An aspartate projects from a loop at the edge of the binding site, beside a group of phenylalanines on neighbouring strands. The target was a fibronectin type-III domain-containing protein from Chlorobiales, and the binder was a 68-residue minibinder. Nothing was measured: all structures and outcomes described here came from computational prediction.

Target sequence: MKKLLALSLSLTLLTLAACQQQNPVVPEIIRRTVGLFRVLKPAQDSFVVLSTSDTLQLSWETAAFDLSGNIKYNAILDLDSNFDNGRVLSIETTVESLRISAQTLQSLPSFRNDTFYFYTVFATNLRETLRSANRHIFFLRVEQ

Starting binder: SIEEQLAALKEDYVNGADEDDVEAEFERLVEEAGDSQELLDKVRLNRLDFWRVVYDRRKASGASSSSQ

The binder met the target through its third helix, which ran from the target's Arg135, past the loop bearing Asp45 and over the phenylalanines, to Arg141 and Glu143. Each variant was built on and compared with the template, the best design up to that point. All mutations were in the binder, and lay in this helix unless stated otherwise.

## Variant 1: Arg44His

Arg44His improved predicted binding and was carried forward. The arginine had formed a salt bridge with the target's Asp45 and rested against its Gln44 and Ile137. Histidine stayed against the loop, hydrogen-bonding to Asp45, but no longer reached Ile137. Elsewhere, the binder's Leu45 gained contact with the target's Phe118, and its Arg52 was no longer close to the like charge of the target's Arg141. A compact polar side chain may have let the helix settle more favourably.

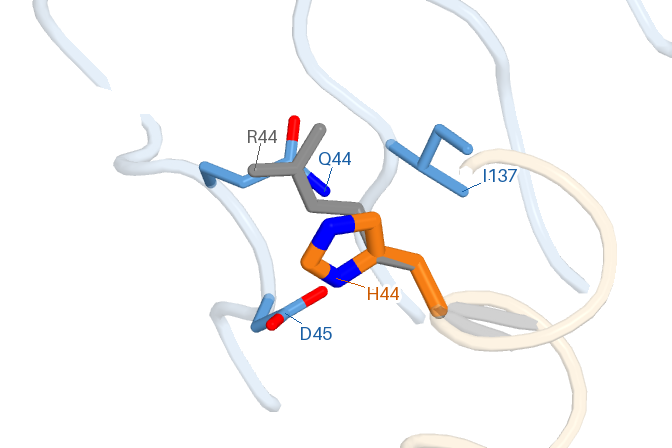
Arg44His near the target's Gln44, Asp45 and Ile137, with the old binder overlaid on the new pose, the old side chain in gray, the new one in orange and target residues in blue. Only one of the repeated predictions is pictured each time, with dashes for its possible hydrogen bonds; a bond that most other predictions lack is treated as absent in the text.

## Variant 2: Trp51Leu

With Trp51Leu, computed binding went up sharply, and the variant became the template. Tryptophan and leucine each lay against the target's Phe47, so the contacts did not explain the gain. Possibly the broad double ring was an awkward fit, and leucine covered the phenylalanine more comfortably.

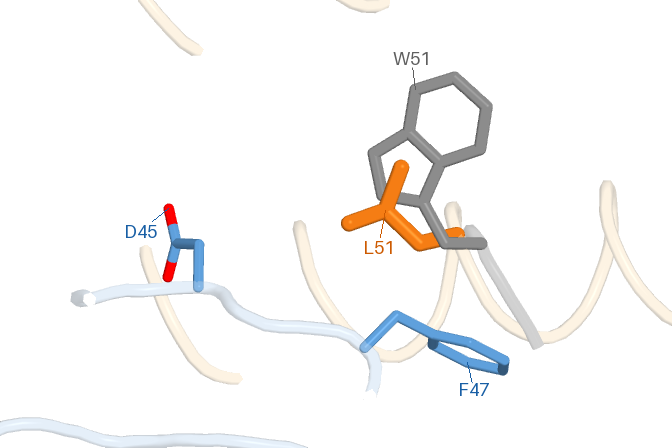
Trp51Leu beside the target's Asp45 and Phe47.

## Variant 3: Leu48Phe, Tyr55Met, Asp56Glu, Lys59Glu

The combination of Leu48Phe, Tyr55Met, Asp56Glu and Lys59Glu ranked far worse, and no reliable complex was predicted. In the template, Leu48 sat centrally among the target's Asp45, Phe116, Ile137 and Phe138, while Tyr55 covered the target's Phe47 and Val49 and hydrogen-bonded to Glu143. The binder's Asp56 and Lys59 paired with Arg141 and Glu143, respectively. Central crowding, loss of the tyrosine hydroxyl or an acid facing Glu143 could each have contributed.

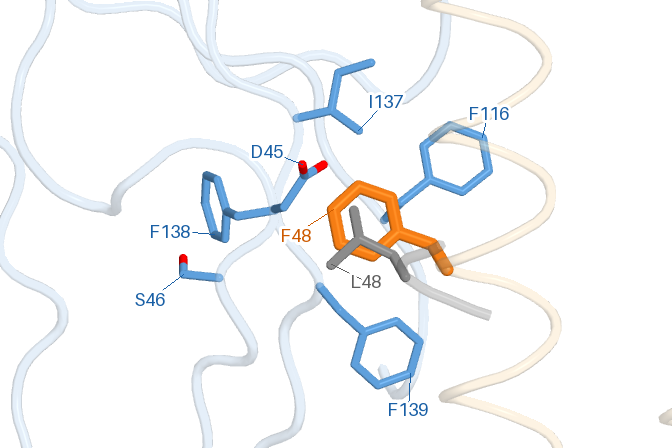
Leu48Phe among the target's Asp45, Phe116, Ile137, Phe138 and Phe139.

## Variant 4: Asp41Asn, His44Asn, Arg52His, Asp56Pro

Together, Asp41Asn, His44Asn, Arg52His and Asp56Pro gave a much poorer predicted binder, whose position on the target was uncertain. The mutations removed the acids that had paired with the target's Arg135 and Arg141, replaced the histidine at its Asp45, and shortened the side chain lying across its Phe47 and Phe139. Proline also tends to disrupt helices. No single cause could be separated out.

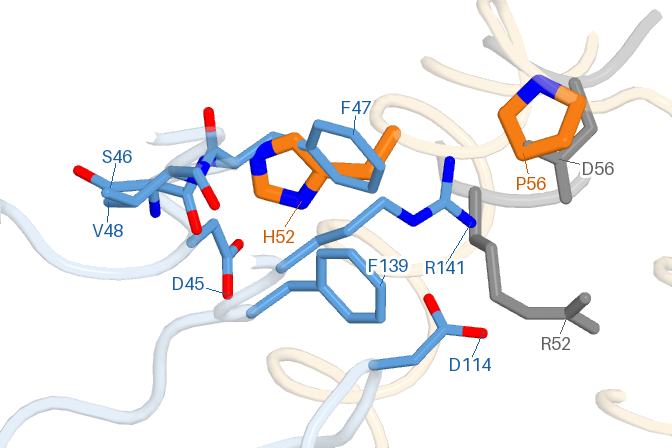
Arg52His and Asp56Pro, overlaid on the template's pose, near the target's Phe47, Phe139 and Arg141.

## Variant 5: Arg47Asn

Arg47Asn was predicted to diminish binding. In the template, Arg47 formed a salt bridge with the target's Asp45, alongside the hydrogen bond from the binder's His44. Asparagine still touched Asp45 and hydrogen-bonded to it, but a neutral amide was apparently an incomplete substitute for a positive charge.

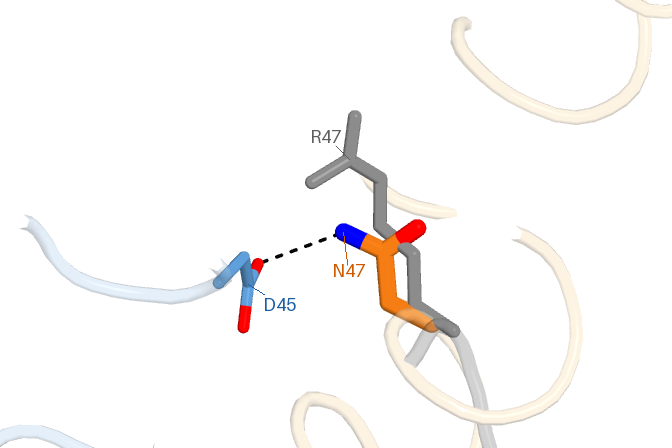
Arg47Asn next to the target's Asp45.

## Variant 6: Gln37Glu

Predicted binding was essentially unchanged by Gln37Glu, and the template was retained. Glutamine, at one end of the interface, had leaned against the target's Arg135. Glutamate kept that contact and added salt bridges to the target's Arg131 and Arg135. Such peripheral charge pairs may have gained little because water competes for them.

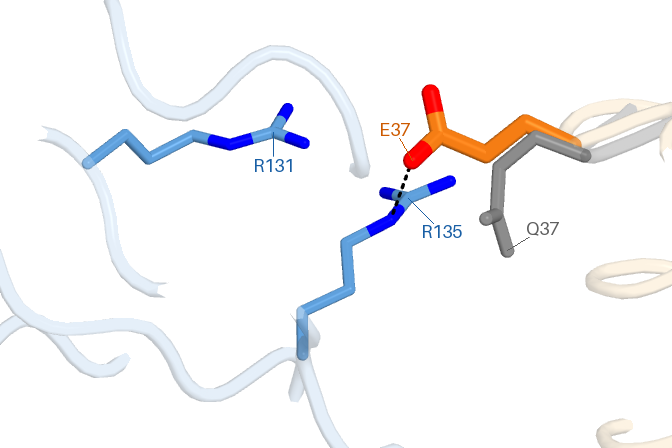
Gln37Glu with the target's Arg131 and Arg135.

## Variant 7: Val22Ile, His44Arg, Leu45Lys, Gly62Ala

The variant carrying Val22Ile, His44Arg, Leu45Lys and Gly62Ala ranked worse. Position 22, in the second helix, and position 62, in a loop, had no persistent target contact before or after. Lysine touched the target's Phe116, Phe118 and Ile137 as leucine had, but brought a charge to that nonpolar surface. Arg44 formed a salt bridge with the target's Asp45, while the binder's Arg47 lost its own, and Arg52 again approached the target's Arg141. New contacts from the binder's Leu48 to Phe139 and Tyr55 to Glu143 evidently did not compensate.

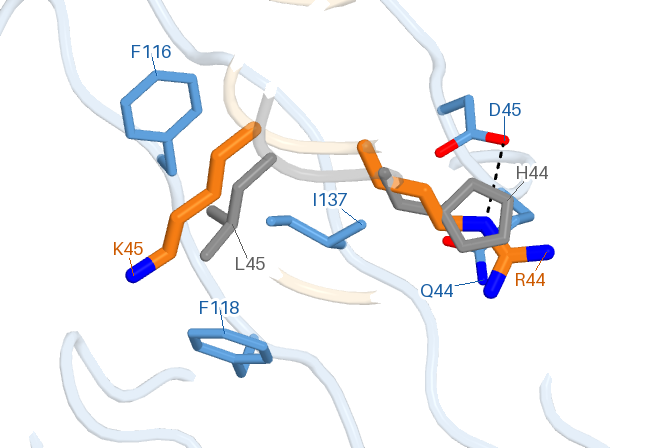
His44Arg and Leu45Lys near the target's Gln44, Asp45, Phe116, Phe118 and Ile137.

## Variant 8: Arg47Met

Computed binding went down steeply with Arg47Met. Methionine could offer the target's Asp45 neither a charge nor a good hydrogen bond, and only grazed it. Neighbouring contacts also lapsed: the binder's His44, Leu45 and Leu51 parted from the target's Gln44, Ile137 and Phe47, respectively. Taken with the milder loss for asparagine, this suggested that a polar link to Asp45 helped to seat the whole helix.

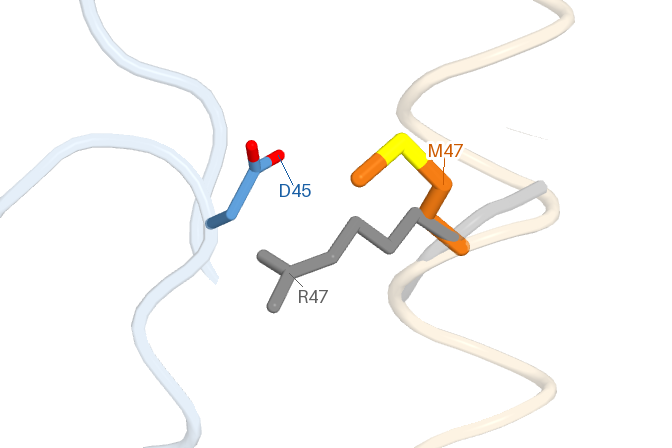
Arg47Met next to the target's Asp45.

## Variant 9: Gln37His

Gln37His produced a poorer predicted binder. Histidine made only fleeting contact with the target's Arg135, against which glutamine had rested. Since glutamate had been tolerated, the position appeared to suit a slender, flexible side chain better than a ring.

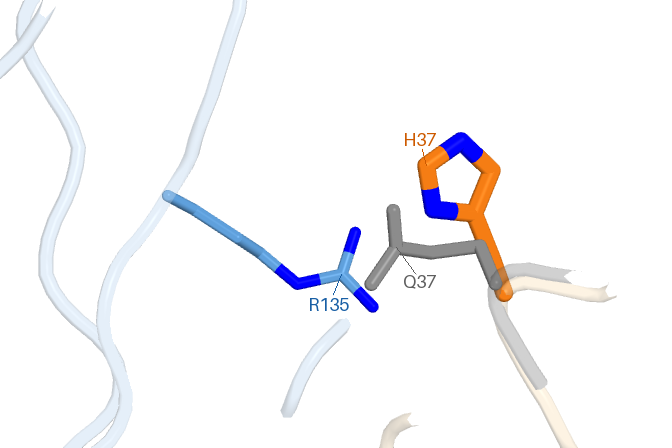
Gln37His beside the target's Arg135.

## Variant 10: His44Thr, Leu48Tyr, Tyr55Arg, Asp56Glu

Predicted binding was greatly reduced by His44Thr, Leu48Tyr, Tyr55Arg and Asp56Glu in combination, and the binder had no well-defined placement. Threonine may have been too short to reach the target's Asp45, and tyrosine too large for the space by its Phe116 and Ile137. Arginine replaced the ring over the target's Phe47 and Val49, and the acid facing Arg141 was lengthened. As in variant 3, an aromatic residue at position 48 accompanied a large loss, but it was never tested alone.

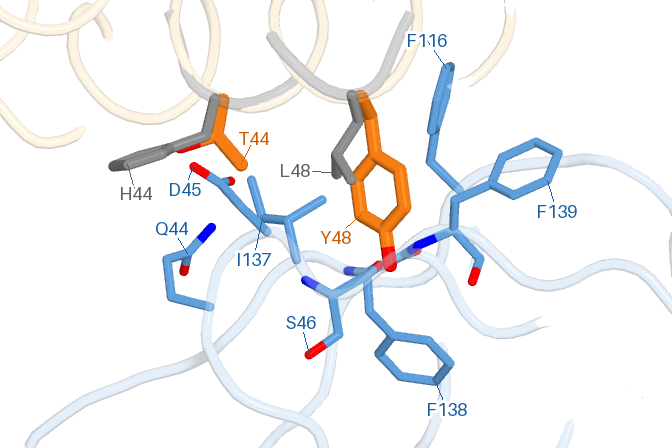
Leu48Tyr and His44Thr, overlaid on the template's pose, near the target's Gln44, Asp45, Phe116, Ile137 and Phe138.

## Variant 11: Leu48Ile

Leu48Ile ranked far worse. Isoleucine kept contact with the target's Asp45, Ile137 and Phe138 and reached Phe139, but lost Phe116. The binder's Leu51 also came away from the target's Phe47. Because these side chains are equal in size and similarly nonpolar, shape was the likely cause: isoleucine branches closer to the backbone and may have shifted the helix.

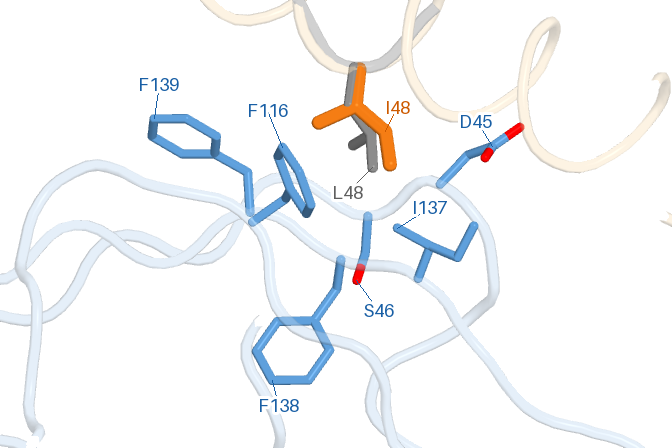
Leu48Ile among the target's Asp45, Phe116, Ile137, Phe138 and Phe139.

## Variant 12: Arg52Ala

Arg52Ala was predicted to diminish binding severely, leaving no dependable model of the complex. Arginine had stretched across the target's Phe47 and Phe139, where its long chain and flat, charged tip were suited to aromatic rings. Alanine could cover little of that surface. Arg52 thus appeared to be an anchor despite having no salt bridge to the target.

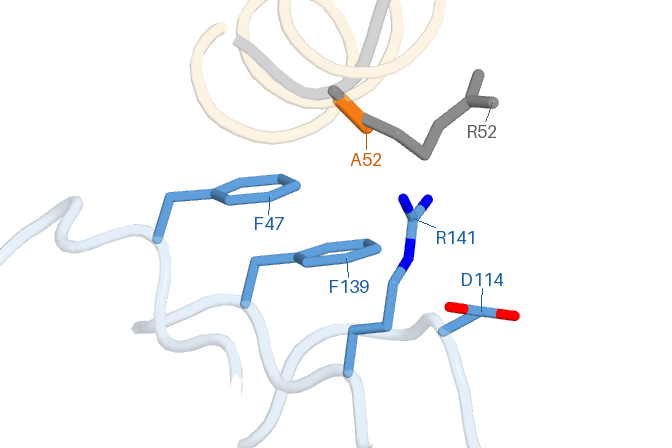
Arg52Ala near the target's Phe47, Asp114, Phe139 and Arg141.

## Variant 13: Asp56Ser

Asp56Ser reduced predicted binding. The salt bridge to the target's Arg141 disappeared, and serine found no lasting partner. The binder's Asp49 and Arg52 gained contact with the target's Phe116, while its Tyr55 left the target's Val49. The charge pair may therefore have held this end of the helix in position.

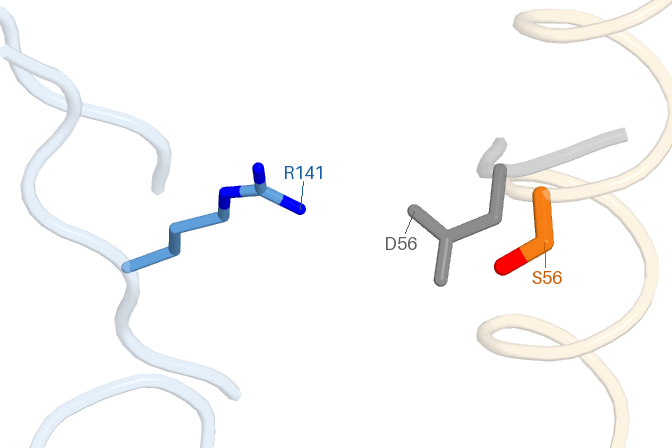
Asp56Ser opposite the target's Arg141.

## Variant 14: His44Phe, Leu45Tyr, Arg47Thr, Tyr55Phe

When His44Phe, Leu45Tyr, Arg47Thr and Tyr55Phe were combined, computed binding fell drastically and the binding mode was unresolved. The binder lost the histidine and arginine that had engaged the target's Asp45, as well as the hydroxyl that had bonded to its Glu143. A bulkier residue also faced the target's Phe116 and Phe118. The earlier results at position 47 made its mutation a plausible contributor, though not necessarily the only one.

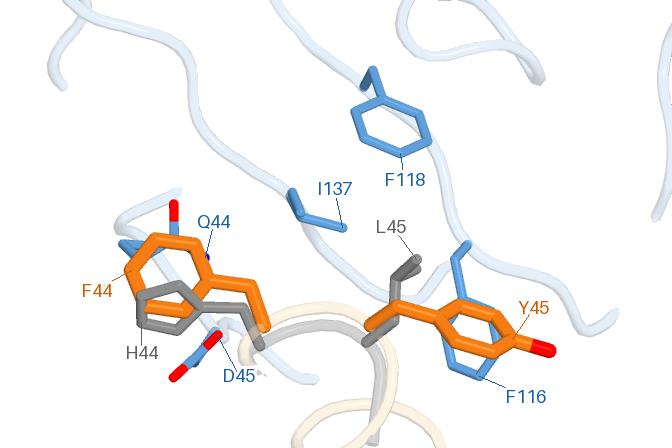
Leu45Tyr and His44Phe, overlaid on the template's pose, near the target's Gln44, Asp45, Phe116, Phe118 and Ile137.

## Variant 15: His44Arg

On its own, the reversion His44Arg gave a far poorer predicted binder. Arginine regained the target's Ile137 and a salt bridge to Asp45, but left Gln44. Meanwhile, the binder's Arg47 lost Asp45, and its Gln37 lost the target's Arg135. Arg47 had also been displaced in variant 7, suggesting that the arginines competed for the aspartate, whereas histidine could share it. Why that variant suffered less was unclear.

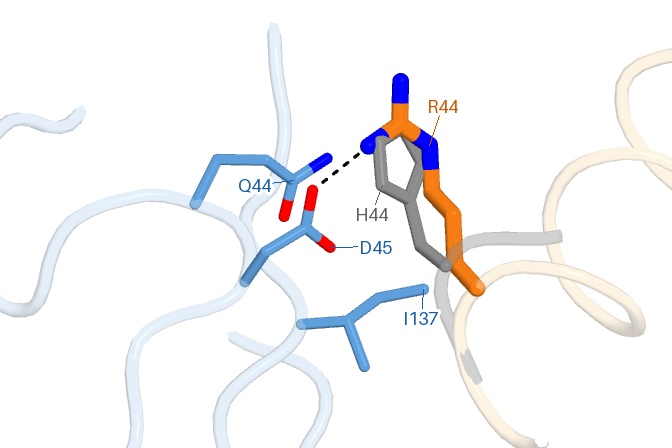
His44Arg near the target's Gln44, Asp45 and Ile137.

## Variant 16: Leu51Tyr, Ser61Ala, Ser64Pro, Ser65Pro

The set Leu51Tyr, Ser61Ala, Ser64Pro and Ser65Pro was predicted to boost binding, and all were adopted into the template. Tyrosine kept leucine's contact with the target's Phe47 and extended to its Asp45. A ring narrower than tryptophan's, with a polar tip, may suit this boundary between aromatic and acidic surfaces. Position 61, at the end of the helix, and positions 64 and 65, in the following loop, had no steady contact with the target in either design. Tyr51 was the most direct explanation, but effects on helix stability or loop flexibility could not be excluded.

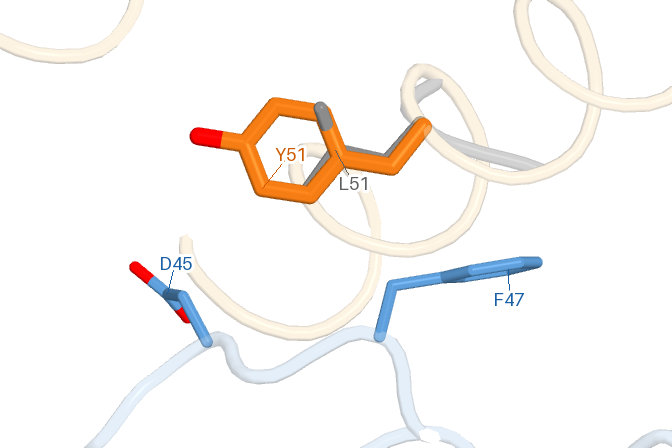
Leu51Tyr beside the target's Asp45 and Phe47.

## Variant 17: His44Gln, Leu45Arg, Arg47Ala, Leu48Ile

Combining His44Gln, Leu45Arg, Arg47Ala and Leu48Ile made the design rank much worse, with no trustworthy docked structure. The mutations replaced the hydrogen-bond and salt-bridge partners of the target's Asp45, put a charge against its Phe116 and Phe118, and reshaped the central leucine. The outcome agreed with the earlier single mutations at positions 47 and 48, although individual contributions were not resolved.

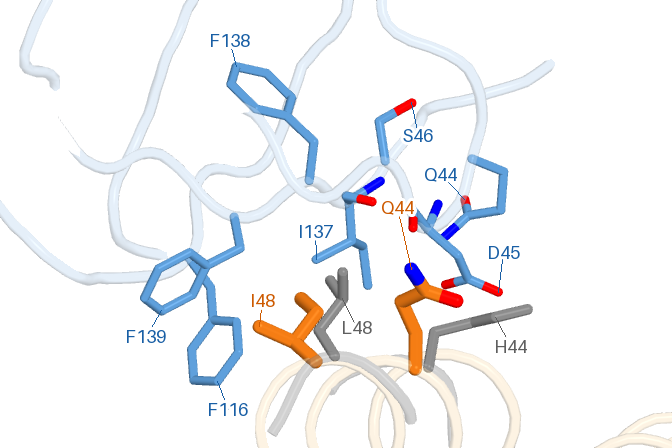
Leu48Ile and His44Gln, overlaid on the template's pose, near the target's Gln44, Asp45, Phe116, Ile137 and Phe139.

## Final design and target preferences

Variant 16 was the best design overall. It was a far better predicted binder than the starting sequence and had a confidently modelled interface. It differed from the start by Arg44His, Trp51Tyr, Ser61Ala, Ser64Pro and Ser65Pro.

Final binder: SIEEQLAALKEDYVNGADEDDVEAEFERLVEEAGDSQELLDKVHLNRLDFYRVVYDRRKAAGAPPSSQ

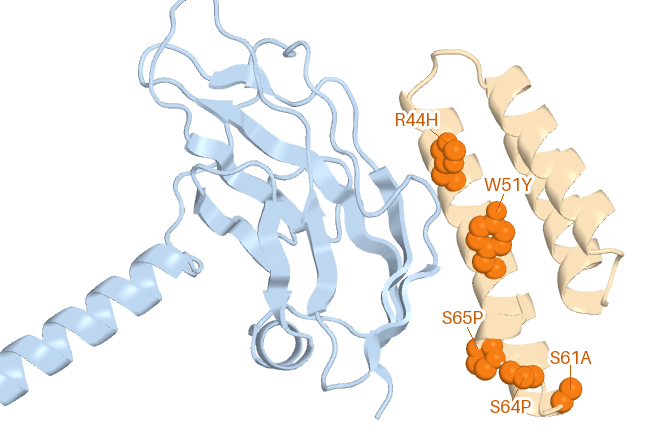
The final complex, with the target in pale blue, the binder in pale orange and the side chains that differ from the start as orange spheres.

At the centre, the predictions favoured leucine at binder position 48, against the target's Phe116, Ile137, Phe138 and Phe139, and a long arginine at 52, across Phe47 and Phe139. For the target's Asp45, they favoured histidine at 44 together with arginine at 47. Position 51, over the target's Phe47, did better with leucine or, alongside other changes, tyrosine than with tryptophan. At the edges, aspartate at 56 suited the target's Arg141, and glutamine or glutamate at 37 suited Arg135. The binder's Asp41, Leu45, Tyr55 and Lys59 supplied complementary charged and nonpolar contacts, but were mutated only in combinations, so their individual importance remained uncertain.

The predictions argued against a competing arginine at 44, an uncharged and especially a nonpolar residue at 47, isoleucine at 48, truncation at 52, serine at 56 and histidine at 37. Aromatic residues at 48, charges at 45 and a proline within the helix appeared only in lower-ranking combinations, and were disfavoured on that weaker evidence.